Nanobody design against quinol monooxygenase YgiN

Target, YgiN from Pseudonocardia endophytica: MVARYRTAPADADDVARLLVDYAPQVRDEPGCVSFVAARSPDDPASFVLLEHYRDQSAFDQHVNSEHYAAVARDKIRPLLTERAVEFYDTVE

Starting nanobody, numbered sequentially along the chain: QVQLVETGGGLVQAGGSLRLSCATSGFISRYLIMGWYRQAPGKERELVASIFRFGSTNYADSVKGRFTISRDNAKNTISLEMNSLKPDDTAVYYCNIDDLGSVDTDNWGQGTQVTVSS

Every structure and binding outcome here was a prediction from a modelled interface, and none was measured.

In round 1, F54I was a large predicted loss for binding. In the binder's CDR2, F54 had rested against target Q56, F59, D60 and F87, with a backbone hydrogen bond to D60. The variant could not be placed reliably, suggesting that a branched aliphatic side chain was a poor substitute for a ring beside two target phenylalanines.

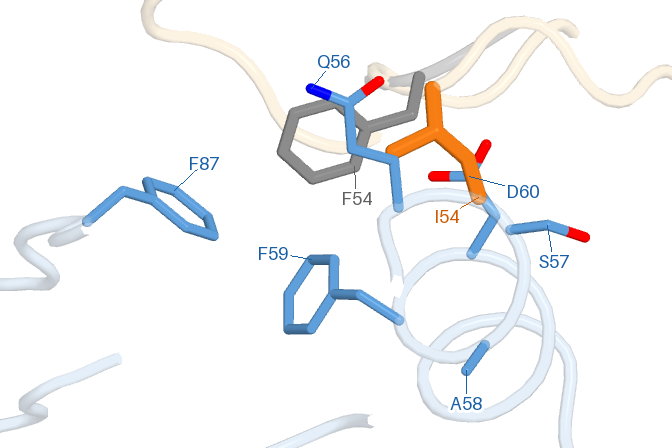
F54I overlaid on the parent pose near target Q56, F59, D60 and F87, with the old side chain gray, the new one orange and target residues blue. Throughout, dashed lines are the polar contacts of just the one model drawn; the text goes by what most predictions agree on, which may be fewer bonds.

Round 2 evaluated F52T, and the predicted effect on binding was unfavorable. F52, also in CDR2, had covered D60, V63 and N64 on a target helix. Threonine was probably too short to span that surface, although the model gave no dependable pose to confirm it.

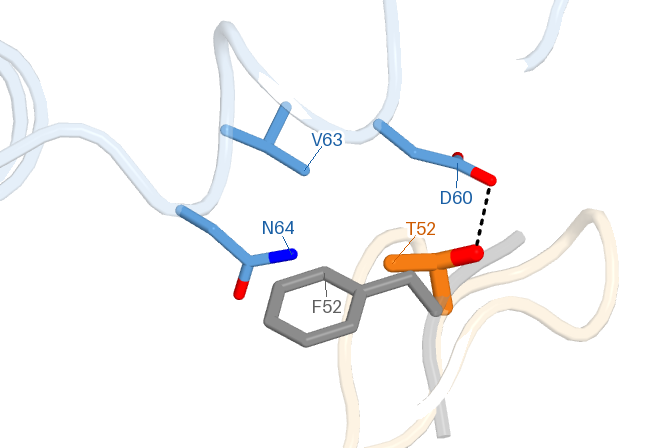
F52T beside target D60, V63 and N64.

Round 3 introduced D99S, with a computed effect that was strongly unfavorable for binding. This CDR3 aspartate had only grazed target R83, yet the variant had no convincing pose. So light a contact did not explain the loss, though the negative charge may have mattered near the arginine.

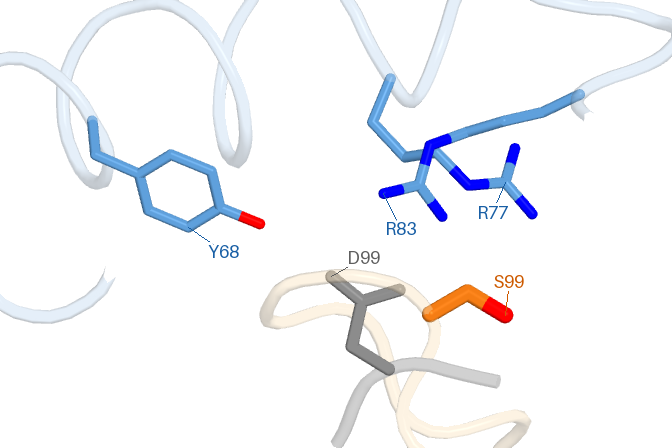
D99S with target Y68, R77 and R83.

For the binder carrying I33Y/D99N/S102F in round 4, predicted association was heavily disfavored relative to the parent sequence. I33 in CDR1 had leaned on target V63, while D99 and S102 in CDR3 had brushed target R83. With no reliable placement, the effect of two added rings could not be separated from that of the lost charge.

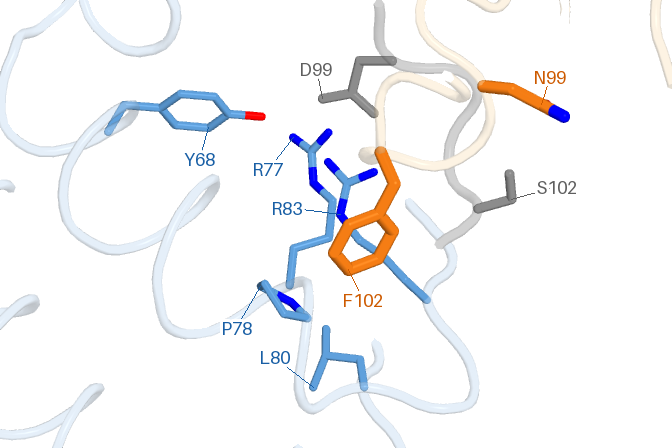
S102F and D99N overlaid on the parent pose near target Y68, R77, L80 and R83.

What S102T did to modelled binding in round 5 was reduce it. The CDR3 residue traded a faint contact with target R83 for faint ones with R73 and R77. Binder L100 came to lie against target Y68 and R77, and binder V103 left target E82, so the extra methyl group seemed to shift how the loop sat.

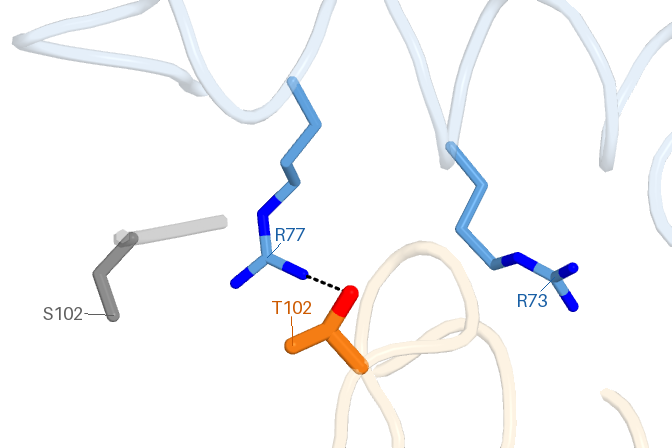
S102T near target R73 and R77, with the parent binder overlaid on the new pose.

In round 6, V103I was predicted to be binding-neutral, and the starting design remained the parent sequence. The CDR3 valine had contacted target L80, E82 and R83. Isoleucine kept L80 and R83 and exchanged E82 for R77 and T81, apparently an even trade between similar hydrophobic side chains.

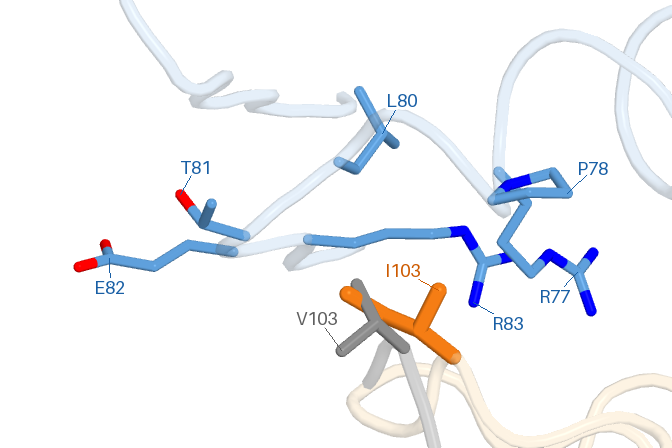
V103I among target R77, L80, T81, E82 and R83.

Round 7 evaluated S56Y, and the prediction for binding was favorable. The CDR2 serine had hydrogen-bonded to target D60 through both side chain and backbone. Tyrosine kept only the backbone bond but spread across target D60, Q61 and N64, and that wider coverage of the helix plausibly outweighed the lost bond. S56Y was carried forward.

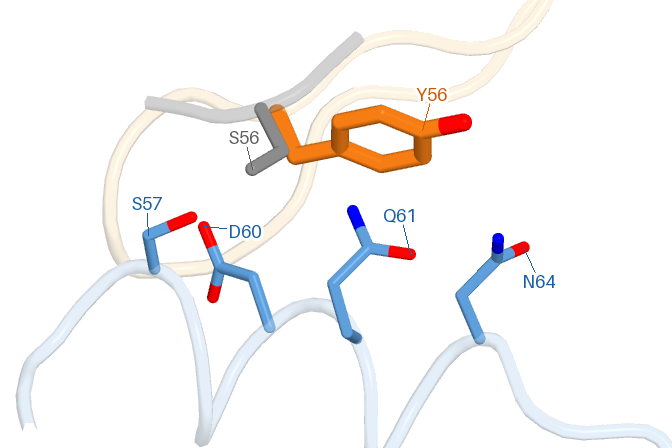
S56Y with target D60, Q61 and N64.

Round 8 brought in R53L/N58E/L100A, and its modelled effect on binding was strongly unfavorable. In CDR2, position 53 still lay against target F87 and position 58 still hydrogen-bonded to target N64. CDR3 changed more: L100 had rested on target V85, whereas alanine merely skimmed target R77. The binder also lost the D98 salt bridge to target R77, the D99 backbone bond to target R83 and the V103 contact with target E82. This loosening of CDR3 could not be assigned to one mutation.

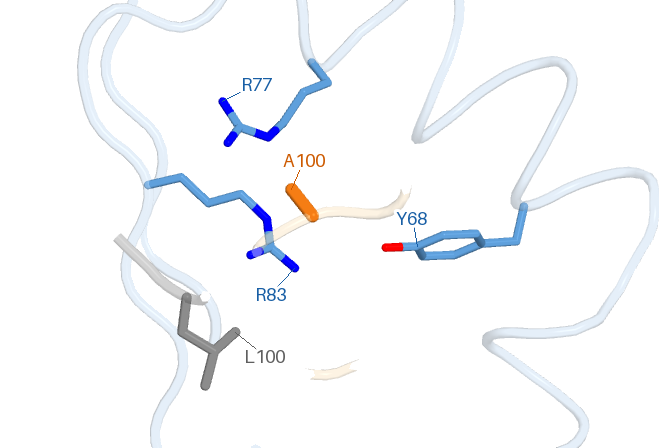
L100A near target Y68, R77 and R83, with the parent binder overlaid on the new pose.

For the binder carrying N58E/L100A/G101D in round 9, predicted association was greatly favored over the parent sequence. Binder A100 sat against V85 on a target strand and formed a backbone-to-backbone hydrogen bond with it, as paired strands do. Binder D101 lightly touched target R83, A84 and V85, where glycine had grazed only R83, and binder E58 kept the bond to target N64. New hydrogen bonds joined binder R30 to the target V85 backbone and binder D98 to target Y68, while binder Y56 left target N64.

A small residue at 100 may have let CDR3 approach the strand. However, N58E/L100A had also been present in round 8, so the difference lay in keeping R53, adding D101, or both. All three mutations joined the parent sequence.

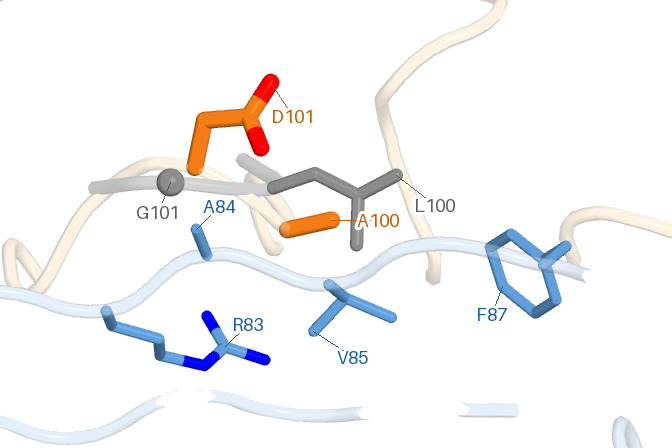
L100A and G101D beside target R83, A84, V85 and F87.

What Y56Q did to computed binding in round 10 was essentially nothing, and tyrosine was retained. The binder's new glutamine kept the backbone bond and packing with target D60 but lost target Q61. Neither the ring nor that contact appeared essential in this background.

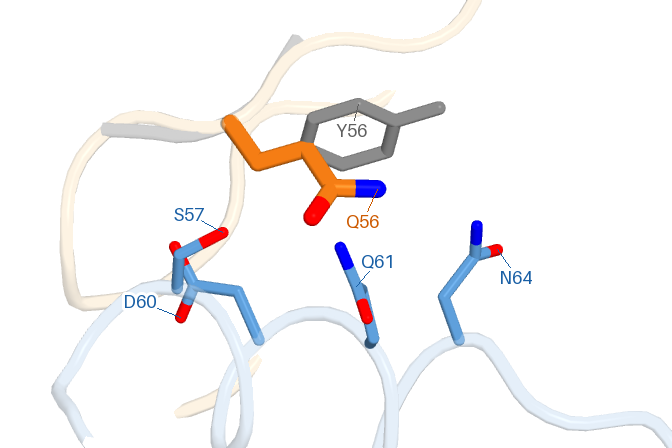
Binder Y56Q with target D60, Q61 and N64.

In round 11, R53M/D101I/S102Y was a large loss for predicted binding. Binder R53 had lain against target F87, D101 had skirted the target strand, and the S102 backbone had bonded to target R83. The variant removed two charges and added bulk to CDR3, but without a trustworthy pose the cause stayed unresolved.

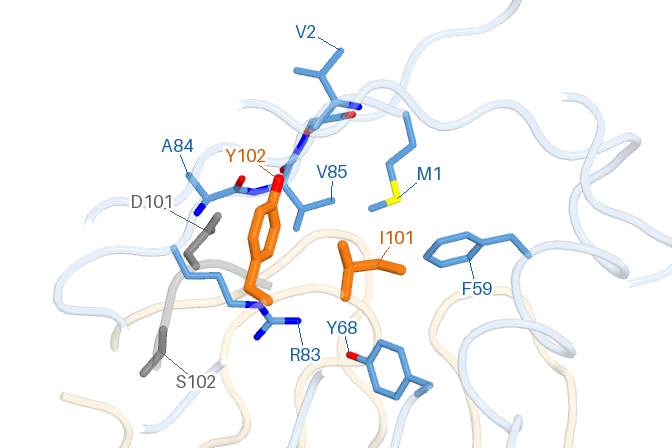
D101I and S102Y overlaid on the parent pose near target R83, A84, V85 and E86.

Round 12 evaluated L32I/E58P/V103M, and the binding prediction was strongly unfavorable. In CDR1, isoleucine kept target F59 but swapped F87 for V63. Proline at binder position 58 lost the hydrogen bond to target N64 and may have strained the backbone. Methionine at binder position 103 added target R77, T81 and R83 to valine's L80 and E82, but this wider reach did not rescue the combination.

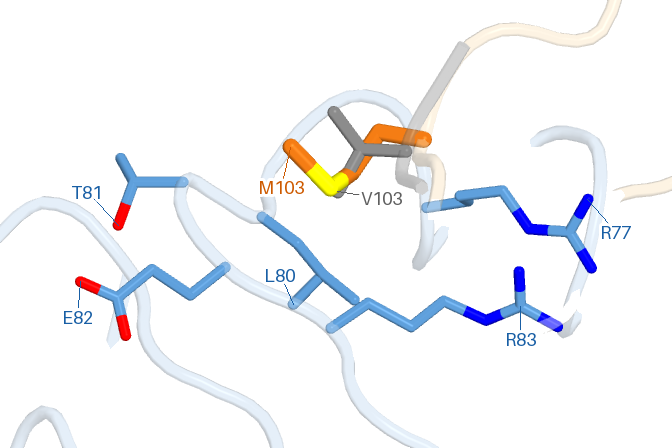
V103M among target R77, L80, T81, E82 and R83.

Round 13 introduced R53Q/F54N/S102Y, with a predicted effect that was strongly unfavorable for binding. The mutations replaced both CDR2 residues that had contacted target F87, along with the CDR3 serine bonded to target R83, and no credible pose emerged. The result fitted the need for binder F54 suggested by round 1, without isolating it.

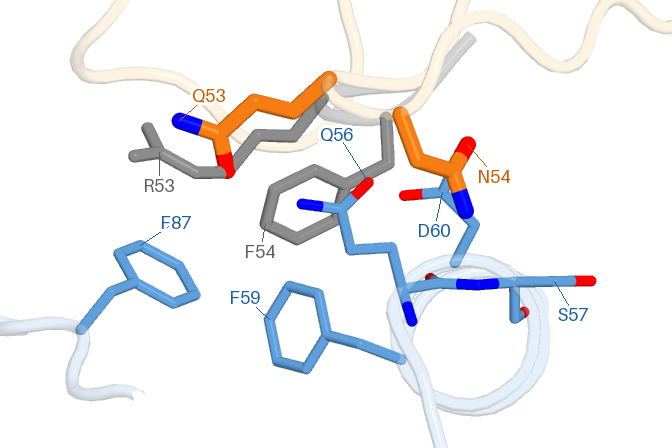
F54N and R53Q overlaid on the parent pose near target Q56, F59, D60 and F87.

For the binder carrying R53L/D101Q/V103Q in round 14, modelled association was disfavored relative to the parent sequence. Binder L53 kept target F87 and gained a backbone bond to target D60. Binder Q101 settled against target A84 and bonded to the V85 backbone, while binder Q103 kept target L80, left E82 and bonded to the T81 backbone. Binder R30 lost its own bond to target V85. The new hydrogen bonds may not have repaid that loss and the cost of removing water from polar groups.

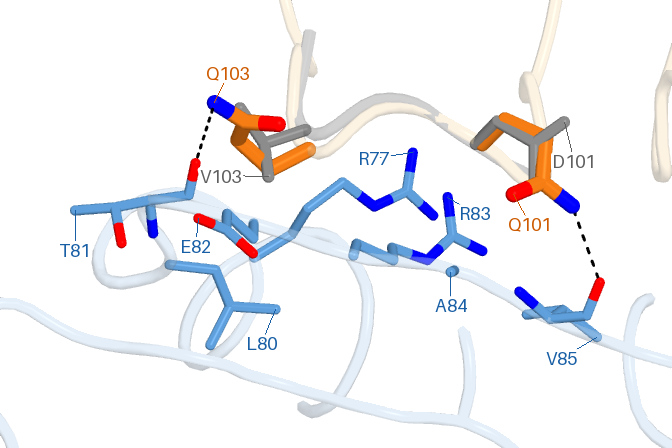
V103Q and D101Q beside target L80, T81, A84 and V85.

What R30Y/D99S/S102D did to predicted binding in round 15 was reduce it sharply. Binder positions 99 and 102 kept their backbone bonds to target R83, but tyrosine in CDR1 found no lasting contact to replace the R30 bond to target V85. Binder D98 lost target Y68 and binder T105 lost target R77, although binder Y56 regained target N64. Preserving the two backbone bonds was evidently not enough.

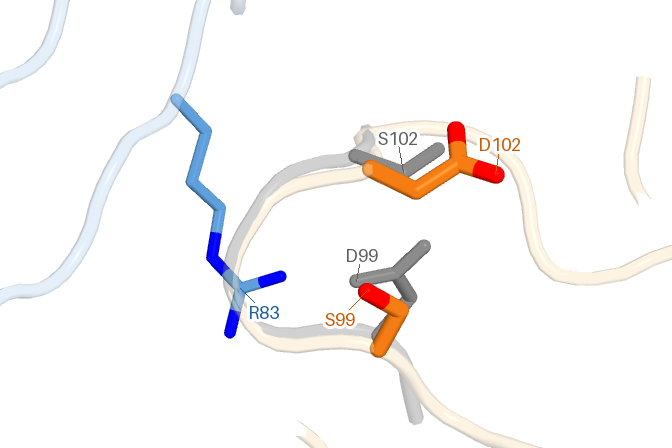
S102D and D99S with target R83.

In round 16, F54I/Y56G/E58N was a large computed loss for binding. Binder I54 retained only target Q56, G56 hardly reached that same residue, and N58 grazed target D60 instead of bonding to N64. The backbone bonds from binder positions 54, 55 and 56 to target D60 all disappeared, suggesting that the larger side chains had helped seat CDR2 around the aspartate.

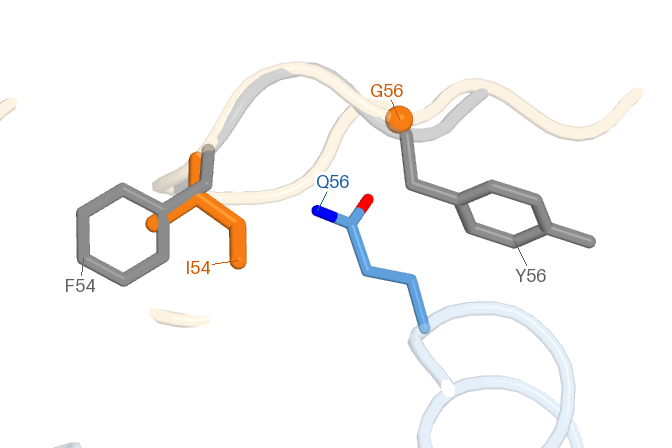
F54I and Y56G near target Q56, with the parent binder overlaid on the new pose.

Round 17 evaluated F52D, and the modelled effect on binding was strongly unfavorable. Aspartate gave up the ring's contacts with target V63 and N64 and placed a negative charge beside target D60. Binder F54 and G55 lost their backbone bonds to D60, consistent with repulsion displacing the loop. New contacts from binder L32, R53 and Y56 to target V85, F59 and Q56, respectively, did not compensate.

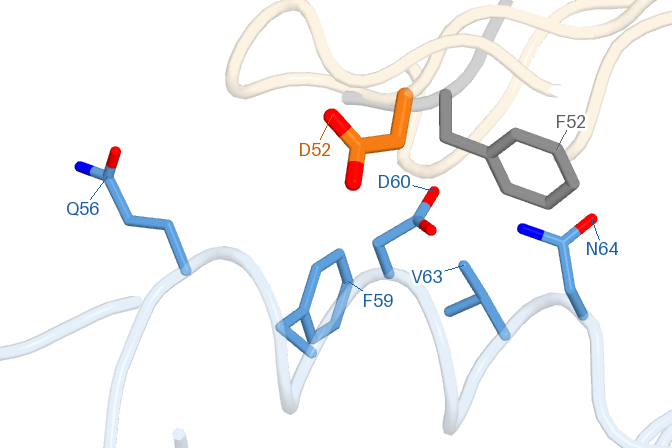
F52D with target F59, D60, V63 and N64.

Round 18 brought in A100F, and its predicted effect on binding was strongly unfavorable. The ring reached target F59, V85 and F87, but the residue's backbone now bonded to target R83 instead of pairing with V85. Binder L32 lost target F87, and binder D98 lost its bond to target Y68. The added bulk probably disturbed the fit of CDR3 against the strand.

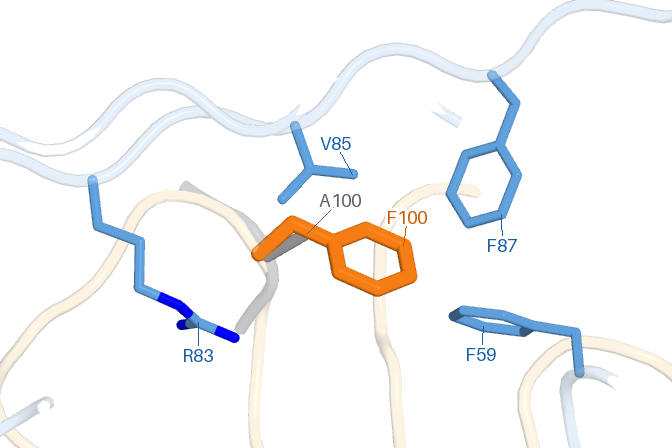
A100F among target F59, R83, V85 and F87.

For the binder carrying I33F in round 19, predicted association was favored over the parent sequence. Phenylalanine touched target V63 more lightly than isoleucine had, but its CDR1 neighbor L32 picked up V63, and binder V103 gained target R83. The benefit therefore seemed indirect, perhaps a small change in how the loops sat. I33F was kept.

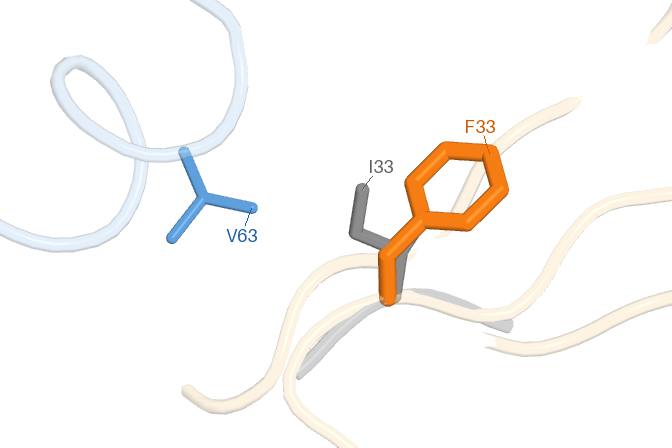
I33F beside target V63.

The best design carried I33F/S56Y/N58E/L100A/G101D. Its interface was modelled with confidence, and it was predicted to bind far better than the starting nanobody.

Final sequence: QVQLVETGGGLVQAGGSLRLSCATSGFISRYLFMGWYRQAPGKERELVASIFRFGYTEYADSVKGRFTISRDNAKNTISLEMNSLKPDDTAVYYCNIDDADSVDTDNWGQGTQVTVSS

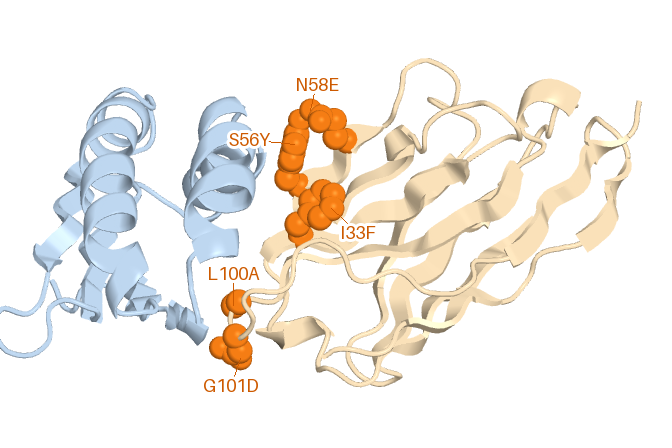
The whole final complex, with the target pale blue, the binder pale orange and side chains that differ from the start as orange spheres.

Overall, the predictions favored a binder that held both the target helix around D60 and the target stretch from L80 to F87. At the helix, they favored aromatic side chains at binder positions 52 and 54, with the backbone of residues 53 to 56 bonding to target D60. Binder position 56 accepted tyrosine or glutamine, and 58 reached target N64 with glutamate or asparagine. Phenylalanine was preferred to isoleucine at 33. Binder L32 and R53 covered target F87, although neither was mutated alone.

Along the strand, the predictions favored backbone hydrogen bonds from CDR3, with a small alanine at binder position 100, serine at 102 and valine or isoleucine at 103. In the final model, binder D98 formed salt bridges with target R77 and R83, and binder R30 bonded to the target V85 backbone. Aspartate was also preferred at binder position 99, whereas the case for D101 was less clear, since it arrived with other mutations and ended near the like charge of target E86. The changes to avoid, according to the models, were removing the rings at 52 or 54, placing an acid at 52 beside target D60, and crowding CDR3 with large rings at 100 or, less certainly, 102.